The surface this nanobody covers on ferrous iron transport protein A, from unclassified Gammaproteobacteria, is formed by several strands and their neighbouring loops. It mixes hydrophobic side chains with polar and charged ones. All structures and changes in binding described here are predicted, not measured.

Target sequence: MDQALNLNHPETGFHGLISHIGGGKALQKKLMSLGLRKGQEILVLHQRHGGVVVSSNGSRVALGSSIAANVFLRPTPAQDTDTLT

Starting nanobody: QVQLVESGGGLVQAGGSLRLSCAASGITSSILFVGWYRQAPGKERELVAGIVIEDGGTYYADSVKGRFTISRDNAKNTVYLQMNSLKPEDTAVYYCAAVVYRGSFRTYWGQGTQVTVSS

Here is the predicted structure of the unmutated complex.
């Protein structure tokens, strides 16, 4: 489904859920050890040359762009309505 | 819990300037990101400018680069949006939003302030 975006694309301030992780099992295990797995919520803090900085569970994780290209996201639609009033 | 209060909106002629303020209160140490968003009637809300609290890094949408400046008061808890060279296309309700982490990510929104740019 083309709606899934990888971590290299969302703008600063975006938060959403990891929909899946591409690549092989070794990469998936490495990302899990950093707190990044399917269903985990993350916030994009910076898009930098060669990588992205995210917040996962409130802790910062920096990923190189080749690794970030394997981390796919979708927005969390239910969170758009919280405290507007 | 975080509360946000916007101010500074209003009616201004094209080419004019406005400065929006976003005052934060409550548990402000958990704020990771503050953004100014805008929404015109019938349009999707869009991020206009943002600031990452820990390191001060900023973001601007292409449509406002060079005209808008986001900044943070060093006395803290207030984020500003200086809007220069305003165009009718900038007309929208402007919202301040703070993204916090306390067990999960949550966005707190202000009530919004109307900016109207007449030609």

Residues are numbered sequentially along each chain, not by an antibody scheme. Each variant is compared with the parent sequence, meaning the best design so far.

If Y101L were made in the binder's CDR3, would you predict a stronger or weaker binder?

Result: Stronger, by prediction, and Y101L joins the parent sequence. The tyrosine hydrogen-bonds to target N57 and lies against both N57 and G58 in a loop. Leucine keeps only the nonpolar contact with N57. The contacts do not explain the gain, but they suggest that this hydrogen bond is dispensable.

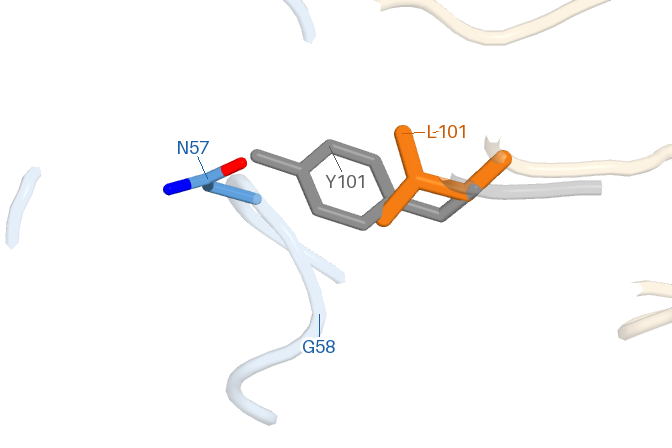
Y101L beside target N57 and G58, with the old side chain gray, the new one orange and target residues blue. Only one of the repeated predictions is pictured each time, with dashes for its possible hydrogen bonds; the text goes by what most predictions agree on, which may be fewer bonds.

What does V52I, in CDR2, do to predicted binding?

Result: It weakens predicted binding greatly. Isoleucine rests on target L45 and H46 just as valine does, but binder D55 loses its hydrogen bond to H46. New contacts elsewhere, from binder R106 to target T81 and binder Q111 to target T85, do not compensate. The extra carbon may shift the fit around H46.

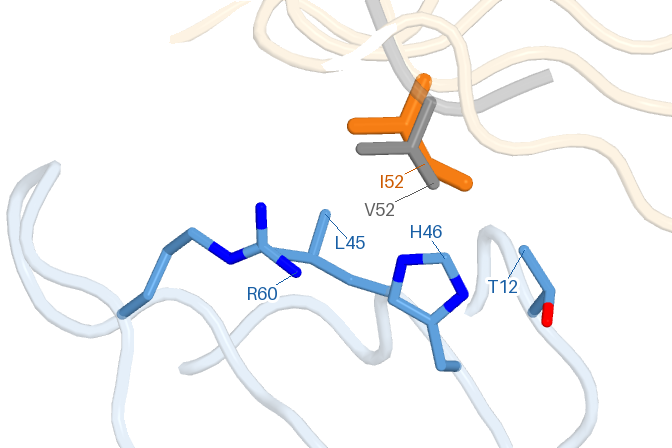
V52I with target T12, L45, H46 and R60.

Does T107A, in CDR3, make the nanobody a weaker binder in the model?

Result: Yes, much weaker in the model. Threonine hydrogen-bonds to target H15, on a strand, whereas alanine has no hydroxyl to offer, and the variant cannot be placed reliably on the target. That bond probably helps position CDR3.

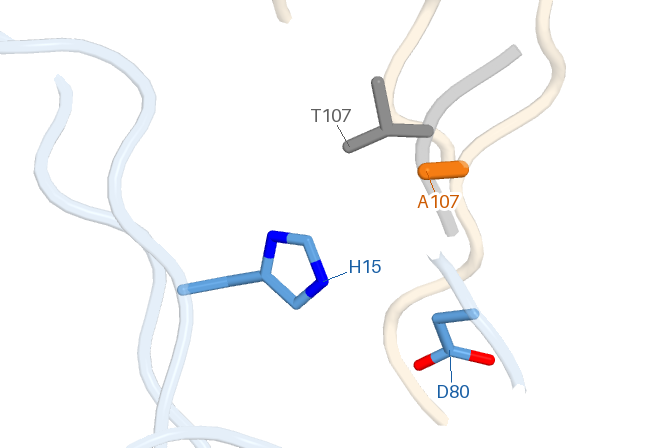
T107A with target H15 and D80.

If Y59V were made in CDR2, would you expect a stronger or weaker binder?

Result: Neither; predicted binding is comparable to before, and the parent keeps Y59. Tyrosine only grazes target T12, while valine sits more fully against it. Closer contact with this loop residue brings no evident benefit.

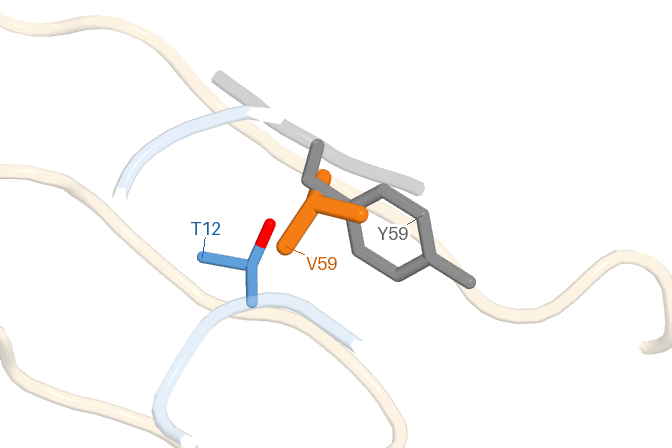
Y59V beside target T12.

What does F105V, in CDR3, do to computed binding?

Result: It weakens computed binding sharply. The phenylalanine lies across target H15, E41, I42, L43 and S55, and its backbone hydrogen-bonds to E41. With valine, no dependable binding arrangement emerges. A small branched side chain probably cannot cover the strand surface that the ring spans.

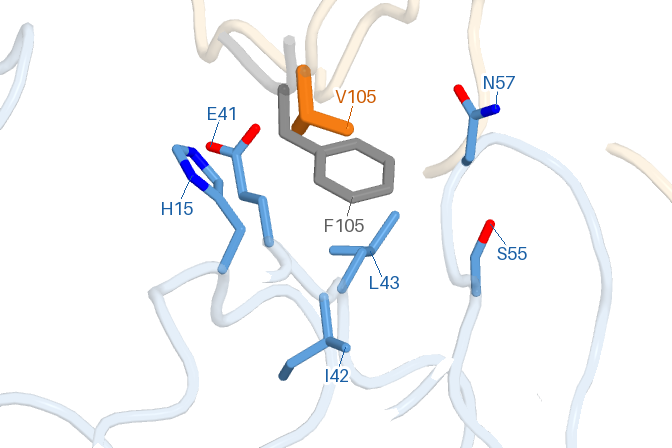
F105V, laid onto the parent's pose, with target H15, E41, I42, L43, S55 and N57.

Does F105L make the nanobody a weaker predicted binder?

Result: Yes, far weaker by prediction. Leucine is hydrophobic and longer than valine, yet it too leaves the binder's position uncertain. Hydrophobicity alone seems insufficient to replace the broad, flat ring over target H15 and L43.

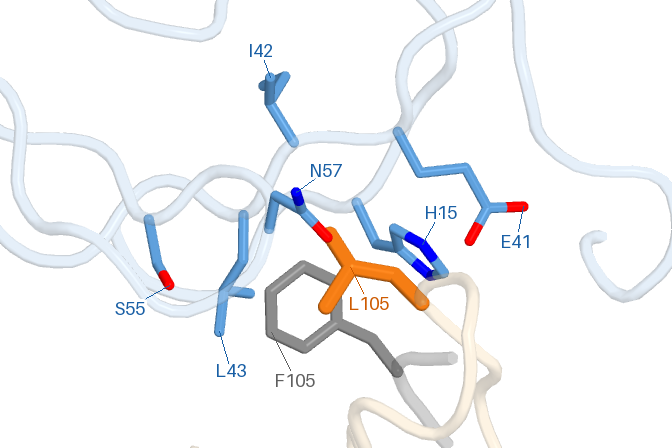
F105L with target H15, E41, I42, L43, S55 and N57.

If V99L were made in CDR3, would you predict stronger or weaker binding?

Result: Much weaker, as predicted. Valine sits against target H15 and L43, which binder F105 also touches. The leucine variant yields no trustworthy complex, perhaps because its longer side chain crowds this shared patch.

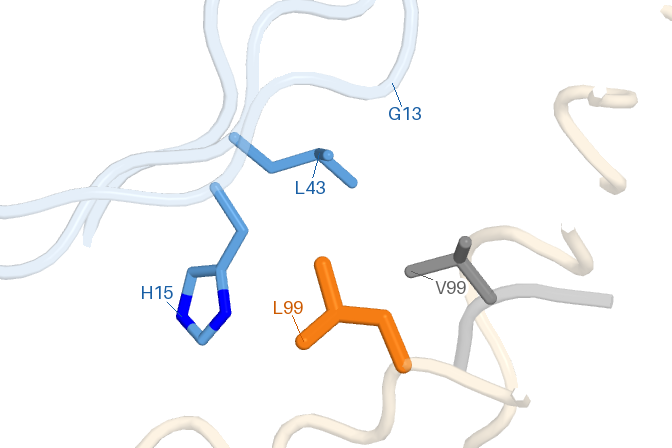
V99L with target G13, H15 and L43.

What does F105T do to binding in the model?

Result: It weakens modelled binding severely. Threonine replaces the ring spanning target H15, E41, I42, L43 and S55 with a small, partly polar group, and the model settles on no clear placement. As with valine and leucine, the missing aromatic surface is a likely cause.

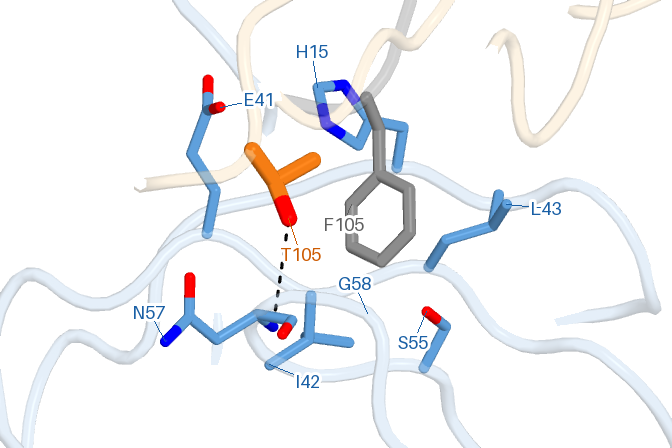
F105T with target H15, E41, I42, L43, S55, N57 and G58.

Does L32V, in CDR1, weaken the binder's predicted hold on the target?

Result: Yes, the predicted hold is much weaker. Binder L32 makes a hydrophobic contact with target L43, and with valine the complex becomes uncertain. Valine is shorter and branches nearer the backbone, so it may not meet L43 in the same way.

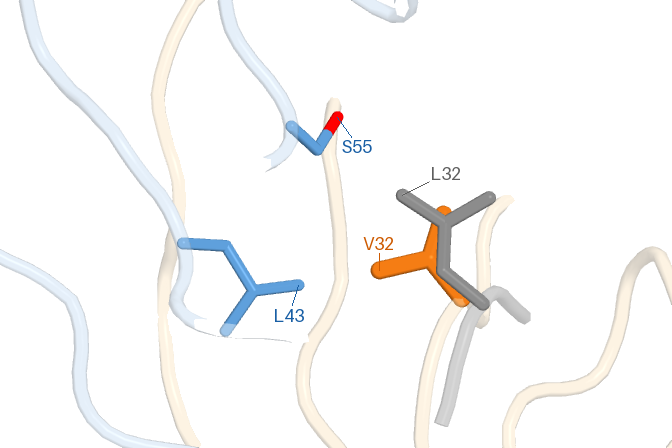
L32V with target L43 and S55.

If E54L were made in CDR2, would you expect the binder to be stronger or weaker?

Result: Far weaker, according to the prediction. Glutamate forms a salt bridge with target R60, as does neighbouring binder D55. Leucine cannot pair with that positive charge, and the variant has no convincing bound position. D55 alone appears not to be enough.

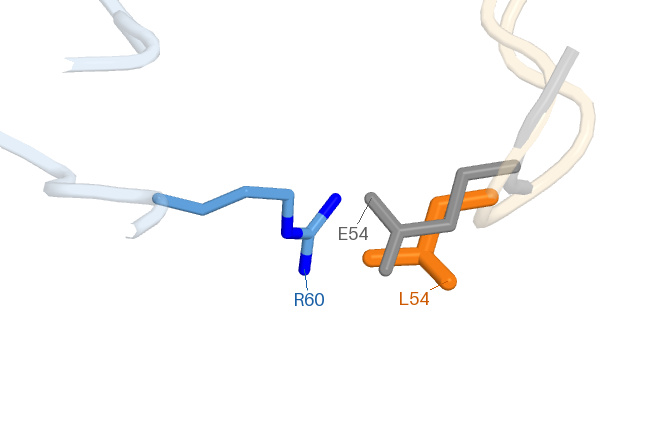
E54L beside target R60.

What does L32I do to predicted binding?

Result: It weakens predicted binding greatly. Isoleucine matches the size of the leucine that meets target L43, yet no reliable complex is found. Both isoleucine and valine branch at the beta carbon, which suggests that shape matters at this position.

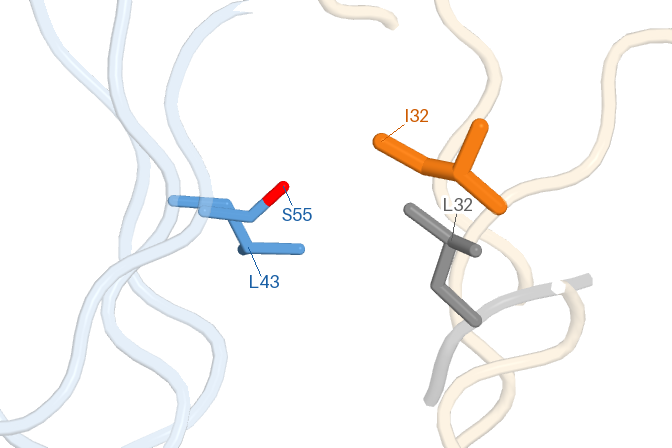
L32I with target L43 and S55.

Does F105I make this a weaker binder by computation?

Result: Yes, computed binding is much weaker. With isoleucine in place of the ring that reaches from target H15 to S55, the binder's placement is again unresolved. Valine, leucine, threonine and isoleucine are all smaller than phenylalanine and nonaromatic, so size, flatness or both may matter.

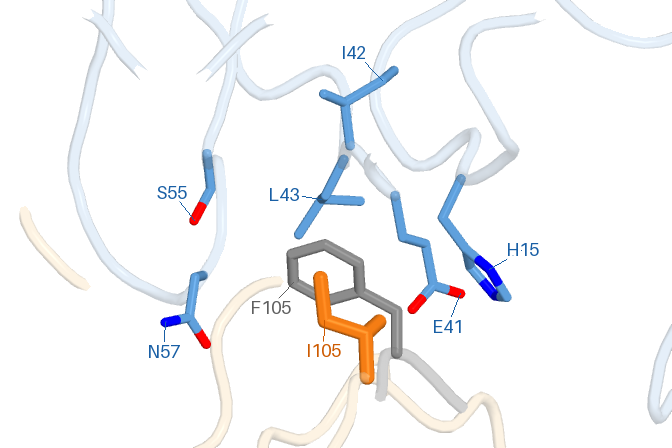
F105I, laid onto the parent's pose, with target H15, E41, I42, L43, S55 and N57.

If G57P were made in the binder's CDR2, would you predict a stronger or weaker binder?

Result: A much weaker one, by prediction. Glycine only brushes target H46, and proline presses against it. However, binder V52 loses its contact with H46, and binder D55 loses its hydrogen bond to the same residue. Proline's rigid ring may reshape the loop or displace the histidine.

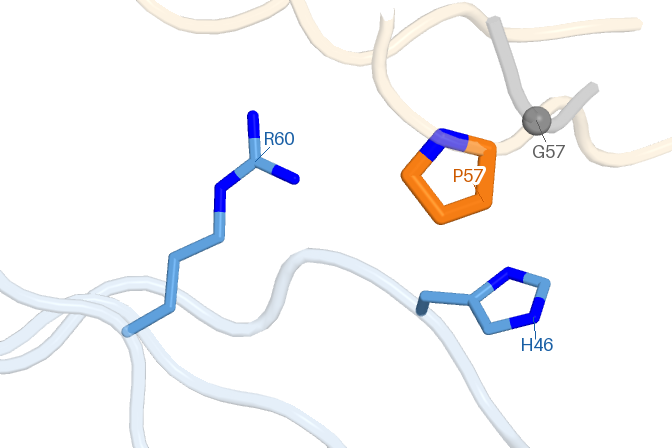
G57P with target H46 and R60.

What does F33T, in CDR1, do to modelled binding?

Result: It weakens modelled binding substantially. Both side chains lie against target T12 and G13, so the contact partners do not explain the drop. Glycine has no side chain, and a broad ring may cover the exposed backbone there better than threonine can.

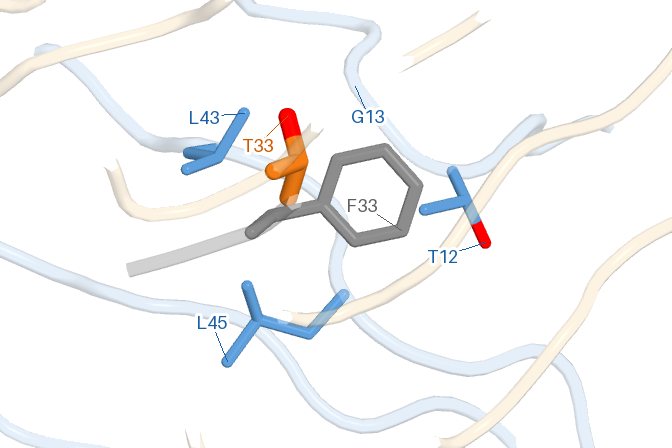
F33T with target T12, G13, L43 and L45.

Does S104R, in CDR3, make the nanobody a weaker predicted binder?

Result: No, a stronger one by prediction, and S104R joins Y101L in the parent sequence. Serine and arginine both make only glancing contact with target E41. A positive charge near that glutamate could help, but no salt bridge is seen, so the reason is uncertain.

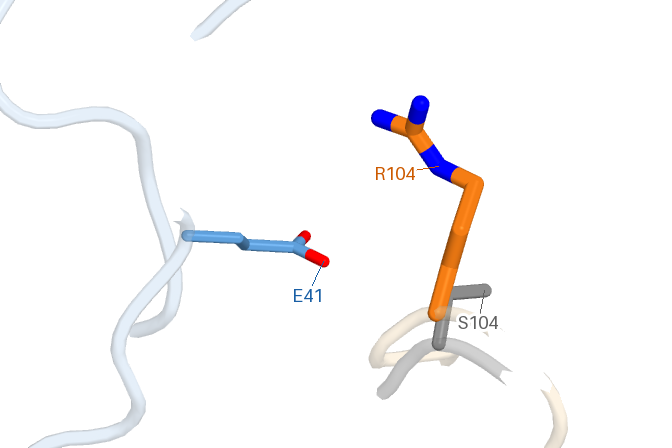
S104R beside target E41.

If Y59L were made in CDR2, would you expect stronger or weaker binding?

Result: Much weaker, in the prediction. Leucine sits against target T12, which tyrosine hardly reaches. Valine makes that contact with no notable change, although in a parent without S104R, so the contacts do not account for this loss.

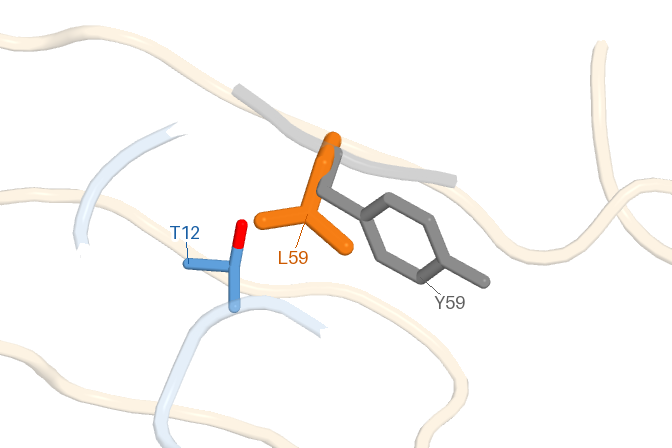
Y59L beside target T12.

The best design overall carries Y101L/S104R. It is predicted to bind far better than the starting nanobody, with moderate confidence in the modelled interface.

Final sequence: QVQLVESGGGLVQAGGSLRLSCAASGITSSILFVGWYRQAPGKERELVAGIVIEDGGTYYADSVKGRFTISRDNAKNTVYLQMNSLKPEDTAVYYCAAVVLRGRFRTYWGQGTQVTVSS

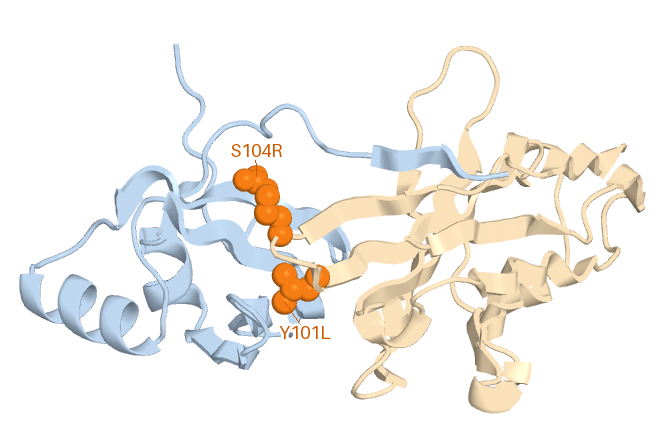
The whole final complex, with the target pale blue, the binder pale orange and the side chains that differ from the start as orange spheres.

The predictions favor closely fitted hydrophobic side chains on the strand surface around target H15 and L43: an aromatic ring at binder 105, a compact valine at 99 and leucine at 32. Beside them, they favor a hydrogen-bonding threonine at binder 107 for target H15 and phenylalanine at binder 33 over target T12 and G13. In CDR2, they favor valine at 52 against target L45 and H46, a flexible glycine at 57, and acidic residues at 54 and 55 facing target R60, with binder D55 also hydrogen-bonding to H46.

The predicted gains come in CDR3, from leucine at 101 next to target N57 and arginine at 104 near target E41. The predictions argue against smaller nonaromatic residues at binder 33 or 105, longer ones at 52 or 99, beta-branching at 32, leucine at 59, and removing the hydroxyl at 107 or the charge at 54. They also disfavor new contacts that come at the cost of the existing hydrogen bond to target H46.